# Reading side-chain swaps in a nanobody against an Rsd/AlgQ anti-sigma factor

The starting design is a 122-residue nanobody (VHH) with no reliably predicted position on its target, an Rsd/AlgQ family anti-sigma factor from Pseudomonadota. Every structure and binding outcome here is computed, and none is measured.

Target sequence: MPHRDPQQQFNAVEELLTRWLKERRELLGKYTEIAVGMDGMLDQEALDLRQRALCQQLVDYVSSGHFEVYLELFEEAESFADGSNVVAAKLMPAIVDTTEIIMAYEEKYTSQDSDKAKVKRDLSSLGEVLESRFLLEDRLIAGLHNSHRRQQS

Starting design: QVQLQESGGGLVQAGGSLRLSCAVSGSDYIILLSGWYRQAPGKQREFVASITRRGRKFYRDSVKGRFTISRDNAKNTVYLQMNSLKPEDTAVYYCNAMAWFLDPYDDFGAYWGQGTQVTVSS

This is the structural model for those sequences.
């Protein structure tokens, strides 16, 4: 891949993070709509629509994370050549492990053949996994990106 | 250290097919993620497709249904089958692997091939 100037790399990552973290907020909104709707007596058709929307956002968020954001964060840390990429070695395996759980939920709730009787349990488990993942991602951002922010330039 | 070598690029008519290969070599590593990216002249690098260690696949929306990523663990090779190619798919395609080393010094790296040109004529 072409080499990038470190400041140019940093600025590109700032824009990417802004869009990606907006996707995270939208994801949490869709998660909440289902959780509230289950308590609010949503019918099955309305629940199915919300599940499809949530699952699409899960795929979008996870894909952007794995294949744009984490890679760009790692490349930024490499461009500063200060050893900050060691943070990635500690966090990335755990982040990748949460992907398998998240995508198992997506596969179940977009499949016509799946038994969906345990939606409350599955949603609760998804919420716990998302919270864990967001914490790990925030540590990744802090270590690989925020440490290189130039003050008031 | 991980080394990647792409092959399979070339010139093809719109509607045609190509299969890209990415041979992965090295020692003492675990591949967490493998994938394909592409870059057209004057454009930013963009994600195309990827496969996780457990085989879960991800695709850019514009290639879903046309491209298929796969992996042969015995050959340490990742493939991208590209069908129904369009002129918009013209780019240099890069293989990428994100690898973790289990050495006592735990290390993580992103590794790239040199790229293979795919040109789709109308």
């Amino acid at each position: 891949m072409p080499h990038r100037d470190p400041q140019q790399q940093f600025n590109a990552v700032e824009e990417l993070l802004t869009r990606w973290l907006k996707e995270r907020r939208e994801l949490l909104g869709k998660y909440t709509e289902i959780a509230v709707g289950m308590d609010g007596m949503l019918d099955q058709e309305a629940l199915d629509l919300r599940q499809r929307a949530l699952c699409q956002q899960l795929v979008d968020y996870v894909s952007s994370g794995h294949f744009e954001v984490y890679l760009e964060l790692f490349e930024e840390a490499e461009s500063f050549a200060d050893g900050s990429n060691v943070v990635a070695a500690k966090l990335m395996p755990a982040i990748v492990d949460t992907t398998e759980i998240i995508m198992a939920y997506e596969e179940k709730y977009t499949s016509q053949d799946s038994d969906k009787a345990k939606v409350k349990r599955d949603l609760s488990s998804l919420g716990e996994v998302l919270e864990s993942r967001f914490l790990l991602e925030d540590r990744l951002i802090a270590g690989l990106h925020n440490s290189h922010r130039r003050q008031q330039s | 250290q991980v080394q990647l070598q792409e092959s399979g690029g070339g010139l093809v008519q719109a509607g045609g097919s190509l299969r890209l290969s990415c041979a992965v070599s090295g020692s003492d590593y675990i591949i967490l993620l493998s994938g394909w990216y592409r870059q057209a002249p004057g454009k930013q690098r963009e994600f195309v497709a990827s496969i996780t260690r457990r085989g879960r696949k991800f695709y850019r929306d514009s290639v879903k249904g046309r491209f298929t990523i796969s992996r042969d663990n015995a050959k340490n090779t990742v493939y991208l089958q590209m069908n129904s190619l369009k002129p918009e798919d013209t780019a240099v395609y890069y293989c990428n692997a994100m690898a973790w080393f289990l050495d006592p010094y735990d290390d993580f790296g992103a590794y790239w091939g040199q790229g293979t040109q795919v040109t789709v004529s109308s």

Numbering runs sequentially along each chain and follows no antibody scheme. Each step makes swaps in the current lead, the best design so far.

## 1. Binder positions 106 and 108

Say we put p.Asp106Leu and p.Phe108Asn into CDR3: gain, loss or no real change in binding? A predicted loss. One swap removes a negative charge, and the other trades an aromatic ring for a small amide. Neither design settles on the target, so contacts cannot explain the result.

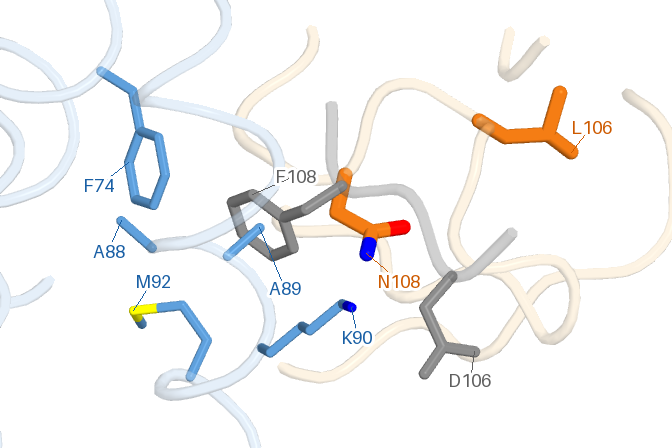
The p.Phe108Asn and p.Asp106Leu swaps near target Phe74, Ala89 and Met92, with old side chains gray, new ones orange and target residues blue. Throughout, dashed lines are the polar contacts of just the one model drawn; the text counts only contacts that most of the models share.

## 2. Binder positions 50, 58 and 106

Does the variant with p.Ser50Phe, p.Phe58Glu and p.Asp106Glu bind more tightly than the current lead? No, less tightly, by prediction. CDR2 gains a ring at one site and exchanges a ring for an acid at another, while a CDR3 acid lengthens. Placement stays uncertain, leaving the cause open.

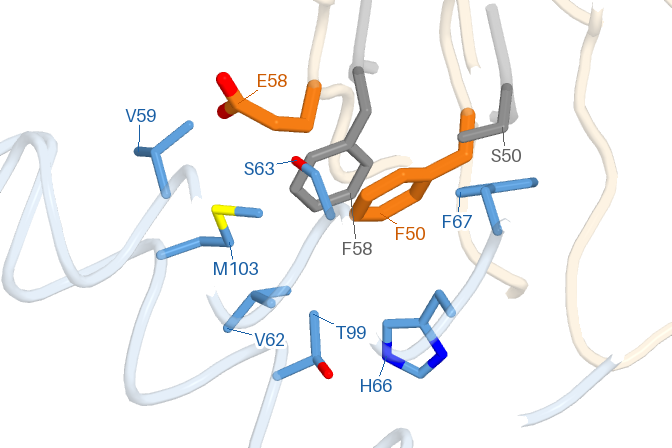
The p.Phe58Glu and p.Ser50Phe swaps near target Val62, His66 and Phe67.

## 3. Binder positions 58 and 108

Do p.Phe58Asp and p.Phe108Leu make this a weaker binder? Yes, it is predicted to be weaker. CDR2 and CDR3 each lose an aromatic ring, but there are no dependable contacts to compare.

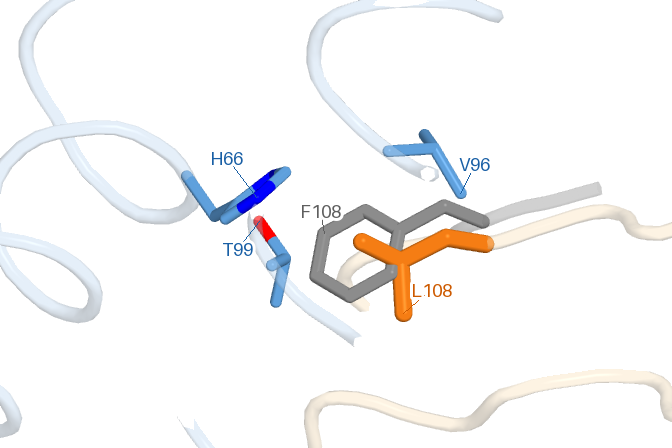
The p.Phe108Leu swap near target His66, Val96 and Thr99, with the old binder overlaid on the new pose.

## 4. Binder positions 32 and 58

Is the variant with p.Leu32Ala and p.Phe58Leu a stronger binder? No, it is modelled as weaker. Both swaps shrink hydrophobic side chains, in CDR1 and CDR2 respectively, though no trustworthy pose shows why that matters. The starting design remains the current lead.

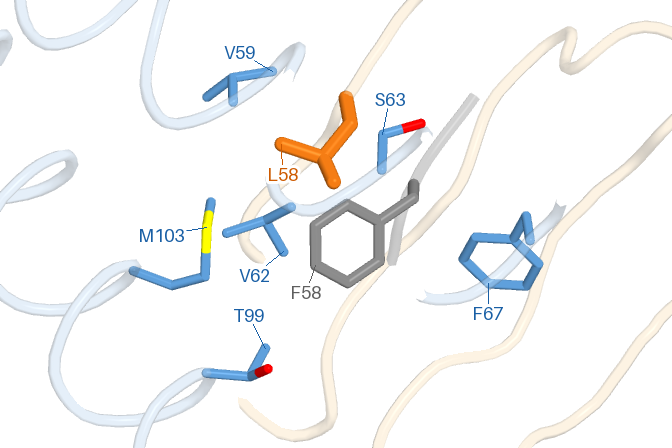
The p.Phe58Leu swap near target Val62, Phe67 and Met103.

## 5. Binder positions 53, 100 and 101

What do p.Arg53Tyr, p.Trp100Arg and p.Phe101Leu do to target engagement? The prediction is stronger engagement, and all three carry forward. The binder now has a defined position. In CDR2, Tyr53 lies against target Val96 and hydrogen-bonds to target Asp97, a pairing that suits a ring with a polar tip. Arg100 and Leu101 in CDR3 make no persistent target contact. Still, the swaps arrive together, so Tyr53 cannot claim the credit.

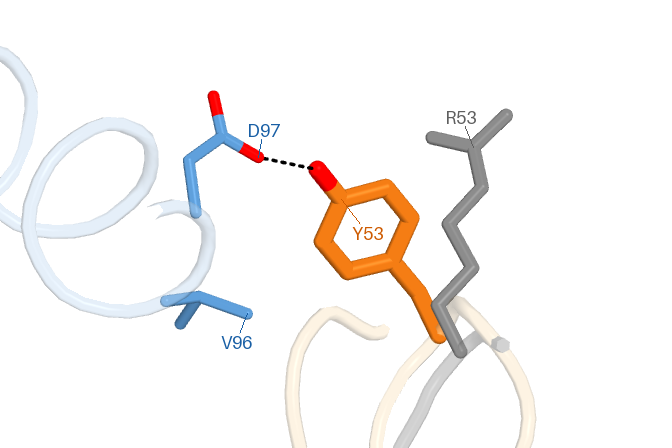
The p.Arg53Tyr swap beside target Val96 and Asp97.

## 6. Binder positions 58, 107 and 108

Do p.Phe58Asn, p.Asp107Glu and p.Phe108Val undermine what the current lead does well? Yes, predicted binding falls, and the pose becomes uncertain. In the current lead, Phe58 rests against target Val62, Phe67, Thr99 and Met103, and Phe108 against target Phe74, Ala89 and Met92. Asp107 only grazes target Asn85 and Ala89. Removing rings from these largely nonpolar patches probably matters more than lengthening the acid.

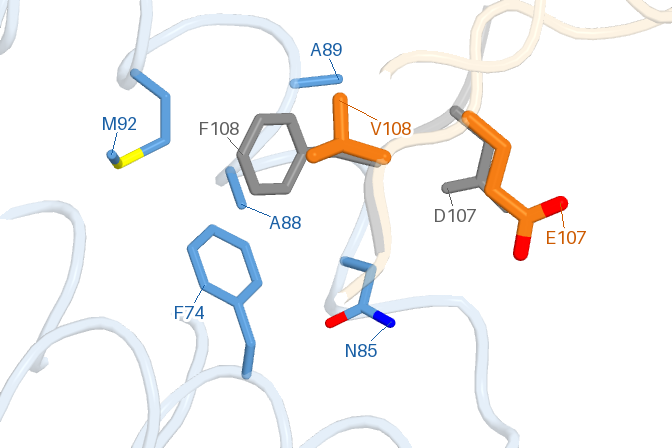
The p.Phe108Val and p.Asp107Glu swaps near target Phe74, Asn85, Ala89 and Met92, overlaid on the earlier design's pose.

## 7. Binder position 52

With p.Thr52Asp in CDR2, should we expect a gain, a loss or no real change? A computed loss. Thr52 lightly touches target Val96 and Glu100, whereas the variant has no dependable placement. A carboxylate plausibly fits poorly between a hydrophobic side chain and another negative charge.

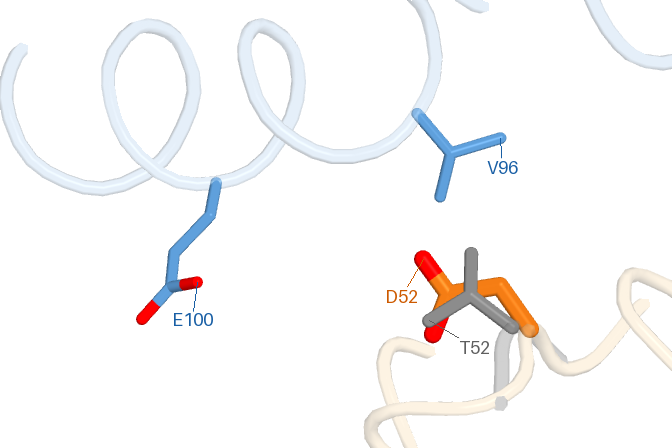
The p.Thr52Asp swap near target Val96 and Glu100.

## 8. Binder positions 33, 56 and 58

Does the variant with p.Leu33Ile, p.Arg56Tyr and p.Phe58Asn bind more tightly? No, it is predicted to bind far less tightly, and it loses its defined pose. Leu33 in CDR1 contacts target His66. Arg56 in CDR2 forms salt bridges with target Glu100 and Glu107 and lies along target Met103. Tyrosine cannot supply that charge, and asparagine lacks the nonpolar face of Phe58. These losses may add up, but their shares are unknown.

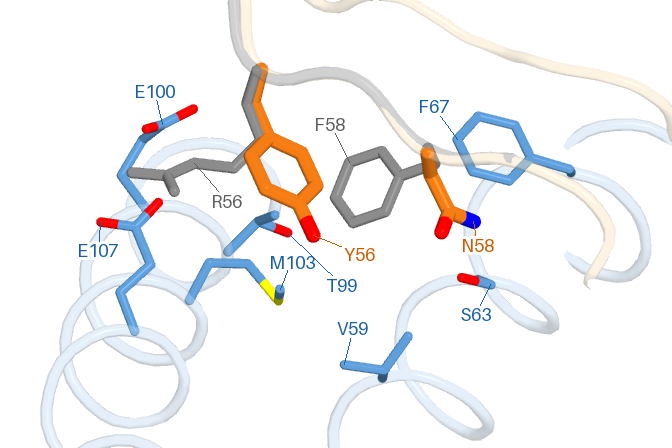
The p.Arg56Tyr and p.Phe58Asn swaps near target Phe67, Glu100, Met103 and Glu107, overlaid on the earlier design's pose.

## 9. Binder position 56

Does p.Arg56Gln weaken the binder? Yes, the model makes it weaker, with no settled position. Glutamine can form hydrogen bonds, but it is shorter than arginine and neutral. This lone swap suggests that the salt bridges to target Glu100 and Glu107 help anchor the binder, which also fits the tyrosine variant.

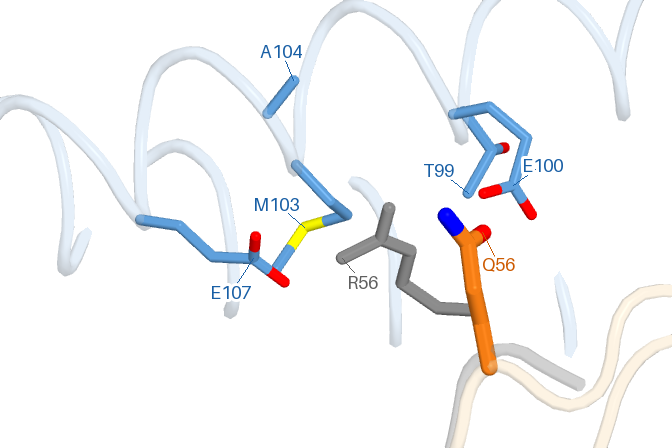
The p.Arg56Gln swap near target Glu100, Met103 and Glu107, overlaid on the earlier design's pose.

## 10. Binder positions 52 and 109

Is the variant with p.Thr52Gln and p.Gly109Asn a stronger binder? No, it is computed to be weaker, and its placement is unclear. Thr52 only brushes target Val96 and Glu100, and Gly109 in CDR3 has no lasting contact, so the contacts explain little. A polar amide may suit position 52 poorly, or the loop may need glycine's flexibility.

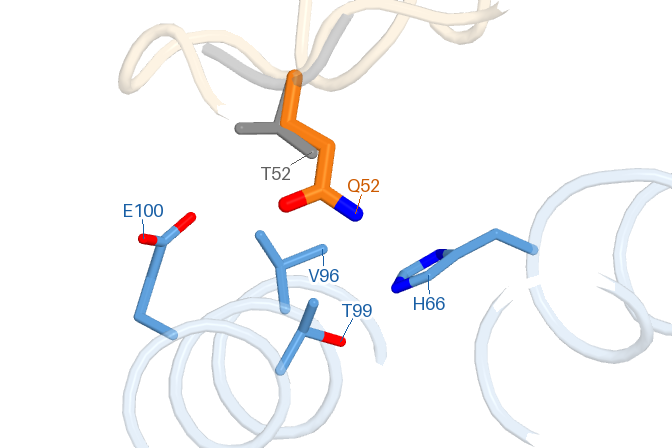
The p.Thr52Gln swap near target Val96 and Glu100, overlaid on the earlier design's pose.

## 11. Binder position 106

What is the consequence of p.Asp106Glu for engagement? Probably none to speak of, as predicted binding is about the same. The longer acid exchanges a glancing contact with target Ala89 for one with target Val86, which suggests a peripheral position. The binder's framework Arg45 also comes near the like-charged target Arg4. The swap is not kept.

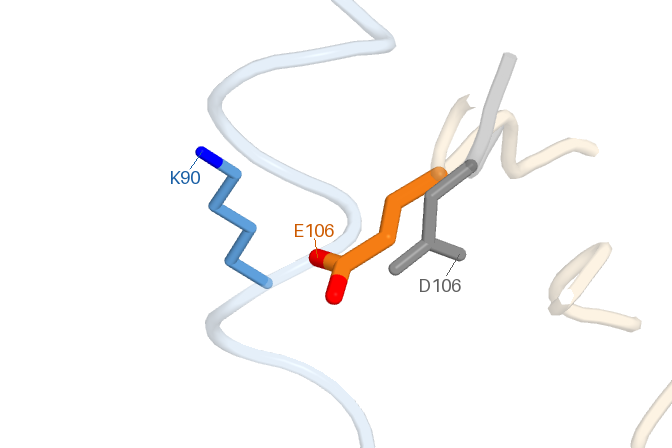
The p.Asp106Glu swap with target Lys90.

## 12. Binder position 58

Does p.Phe58Leu undermine the current lead? Yes, predicted binding weakens, and the pose is no longer reliable. Leucine is hydrophobic too, but it probably cannot cover target Val62, Phe67, Thr99 and Met103 as a broad, flat ring does. Made alone, this swap shows that nonpolar character is not enough here.

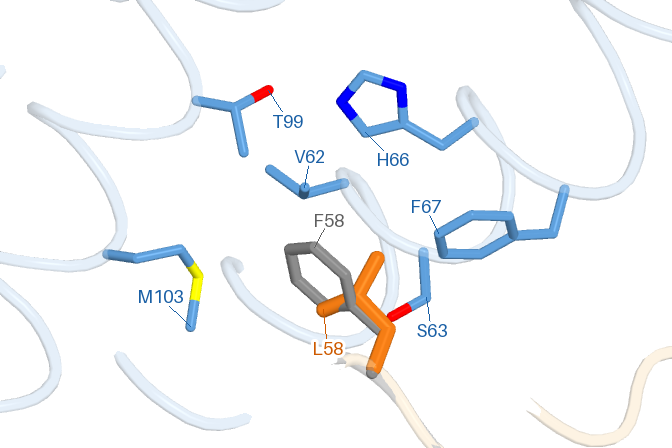
The p.Phe58Leu swap near target Val62, Phe67, Thr99 and Met103, overlaid on the earlier design's pose.

## 13. Binder positions 33, 58 and 109

Say we introduce p.Leu33Tyr, p.Phe58Lys and p.Gly109Lys: gain, loss or no real change? A large predicted loss, with no clear placement. Lysine would bring a charge to the hydrophobic patch that Phe58 covers, a likely penalty. The bulkier Tyr33 near target His66 and the loss of the flexible CDR3 glycine could also contribute.

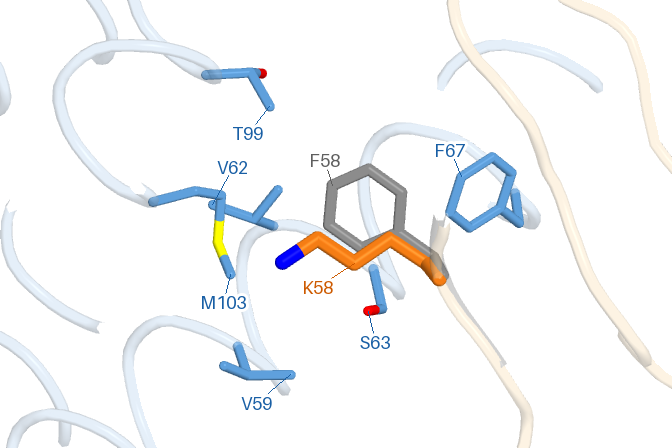
The p.Phe58Lys swap near target Val62, Phe67 and Met103, overlaid on the earlier design's pose.

## 14. Binder positions 58, 108 and 109

Does the variant with p.Phe58Ile, p.Phe108Trp and p.Gly109Asn bind more tightly? No, less tightly in the model, and its position is in doubt. Like leucine, isoleucine offers no ring to target Phe67 and its neighbors. Tryptophan may be too large for the Phe108 site among target Phe74, Ala89 and Met92, but the accompanying swaps prevent a verdict.

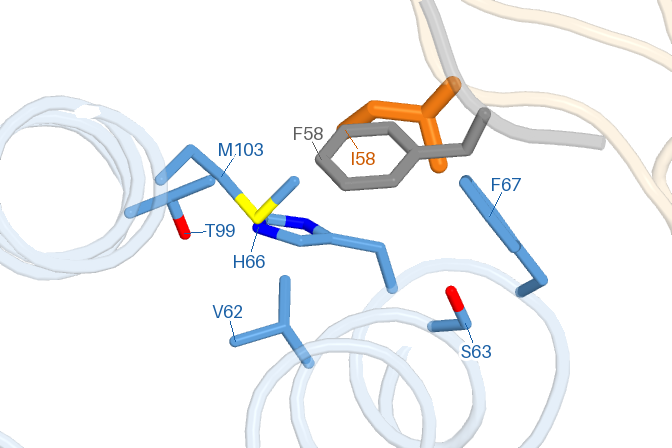
The p.Phe58Ile swap near target Val62, Phe67 and Met103.

## 15. Binder positions 50 and 96

Do p.Ser50Thr and p.Asn96Pro make a weaker binder? Yes, weaker by prediction, and without a dependable pose. Ser50 sits against target Phe67, where an extra methyl group might crowd it. Asn96, at the base of CDR3, only skims target Leu71, but proline there could distort the backbone. Either swap could be responsible.

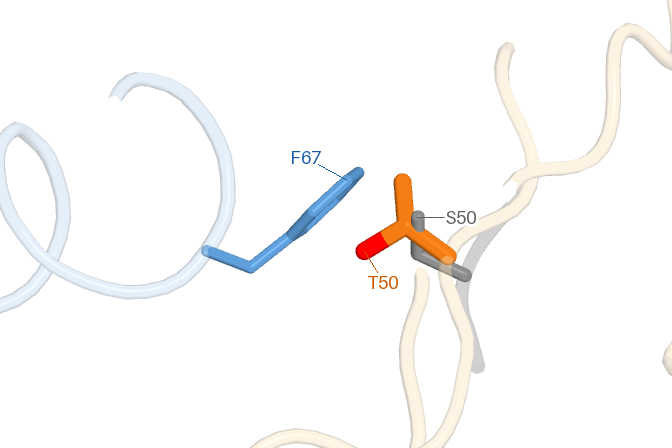
The p.Ser50Thr swap beside target Phe67, overlaid on the earlier design's pose.

## 16. Binder positions 96 and 107

Is the variant with p.Asn96Gln and p.Asp107Leu stronger? No, it is expected to be weaker, and it has no settled placement. One swap lengthens an amide and the other makes an acid nonpolar. The original CDR3 residues make only marginal contacts, Asn96 with target Leu71 and Asp107 with target Asn85 and Ala89, which hardly explain the decline.

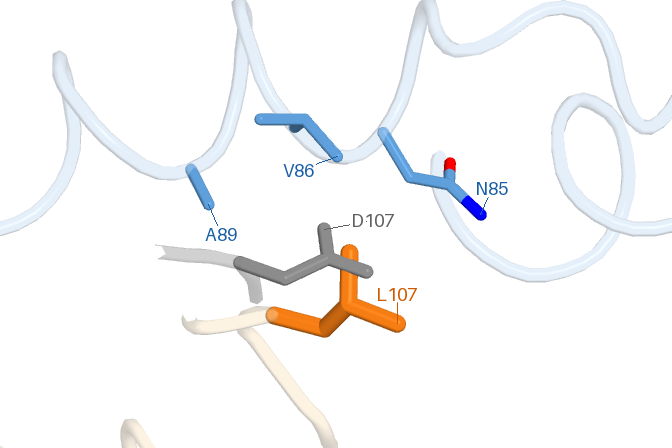
The p.Asp107Leu swap near target Asn85, Val86 and Ala89.

## 17. Binder positions 33 and 53

How do p.Leu33His and p.Tyr53Asn affect engagement? It is predicted to strengthen, and both swaps enter the current lead. Where Leu33 meets target His66, His33 meets target Phe67, perhaps benefiting from ring-to-ring contact. Asn53 gives up the hydrogen bond to target Asp97 and only grazes target Val96. The tyrosine's contacts therefore appear dispensable here, although neither swap is tested alone.

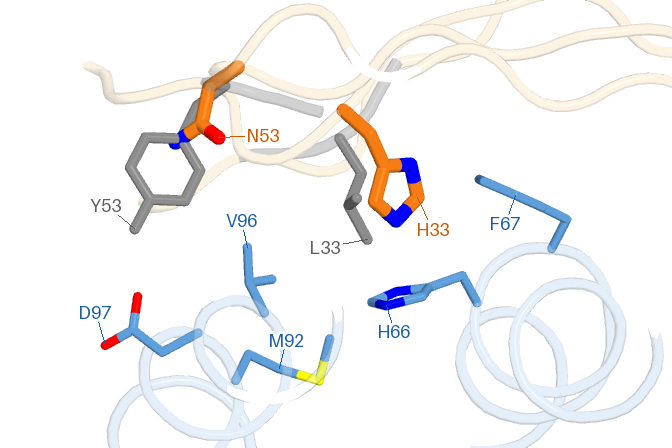
The p.Leu33His and p.Tyr53Asn swaps near target His66, Phe67, Val96 and Asp97.

## 18. Binder position 52

Does p.Thr52Phe undermine the current lead? No, it builds on it, with a large predicted gain, and the swap is kept. Thr52 merely brushes target Glu100, whereas Phe52 nestles against target His66, Phe67 and Val96. The binder's framework Arg45 also gains contact with target Leu71. The ring probably fills a largely nonpolar space that threonine leaves open, which would also explain why aspartate and glutamine bring no benefit in earlier variants.

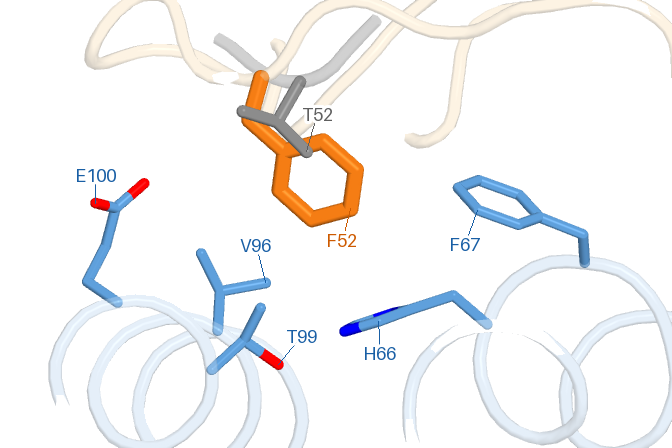
The p.Thr52Phe swap beside target His66, Phe67 and Val96.

## The best design and what the target wants

The design from step 18 is the best overall, with a confidently modelled interface and far better predicted binding than the start. It carries p.Leu33His, p.Thr52Phe, p.Arg53Asn, p.Trp100Arg and p.Phe101Leu.

Final design: QVQLQESGGGLVQAGGSLRLSCAVSGSDYIILHSGWYRQAPGKQREFVASIFNRGRKFYRDSVKGRFTISRDNAKNTVYLQMNSLKPEDTAVYYCNAMARLLDPYDDFGAYWGQGTQVTVSS

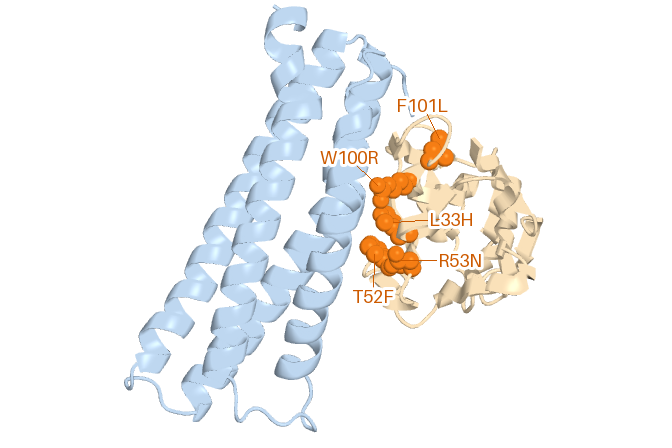
The whole final complex, with the target pale blue, the binder pale orange and side chains that differ from the start shown as orange spheres.

The predictions favor covering the target's hydrophobic helical surface with aromatic rings. Target Phe67 is central, contacted by binder His33, Phe47, Ser50, Phe52 and Phe58, while binder Tyr37 hydrogen-bonds to its backbone. Lone swaps give the clearest support to phenylalanine at binder positions 52 and 58. They also favor the long, positive Arg56, which reaches target Glu100 and Glu107.

Binder Phe108 covers target Phe74, Ala88, Ala89 and Met92 and seems worth keeping, although it is never changed alone. Binder Leu32 lies against target Met92, Pro93 and Val96, while binder Tyr37, Arg45, Met98 and Trp112 surround target Leu71. Arg45 also forms a salt bridge with target Glu75.

Binder position 106 appears to accept either acid, and position 53 need not be aromatic. The predictions argue against an acid at 52, a neutral residue at 56, and replacing the ring at 58 with an aliphatic, polar or charged side chain.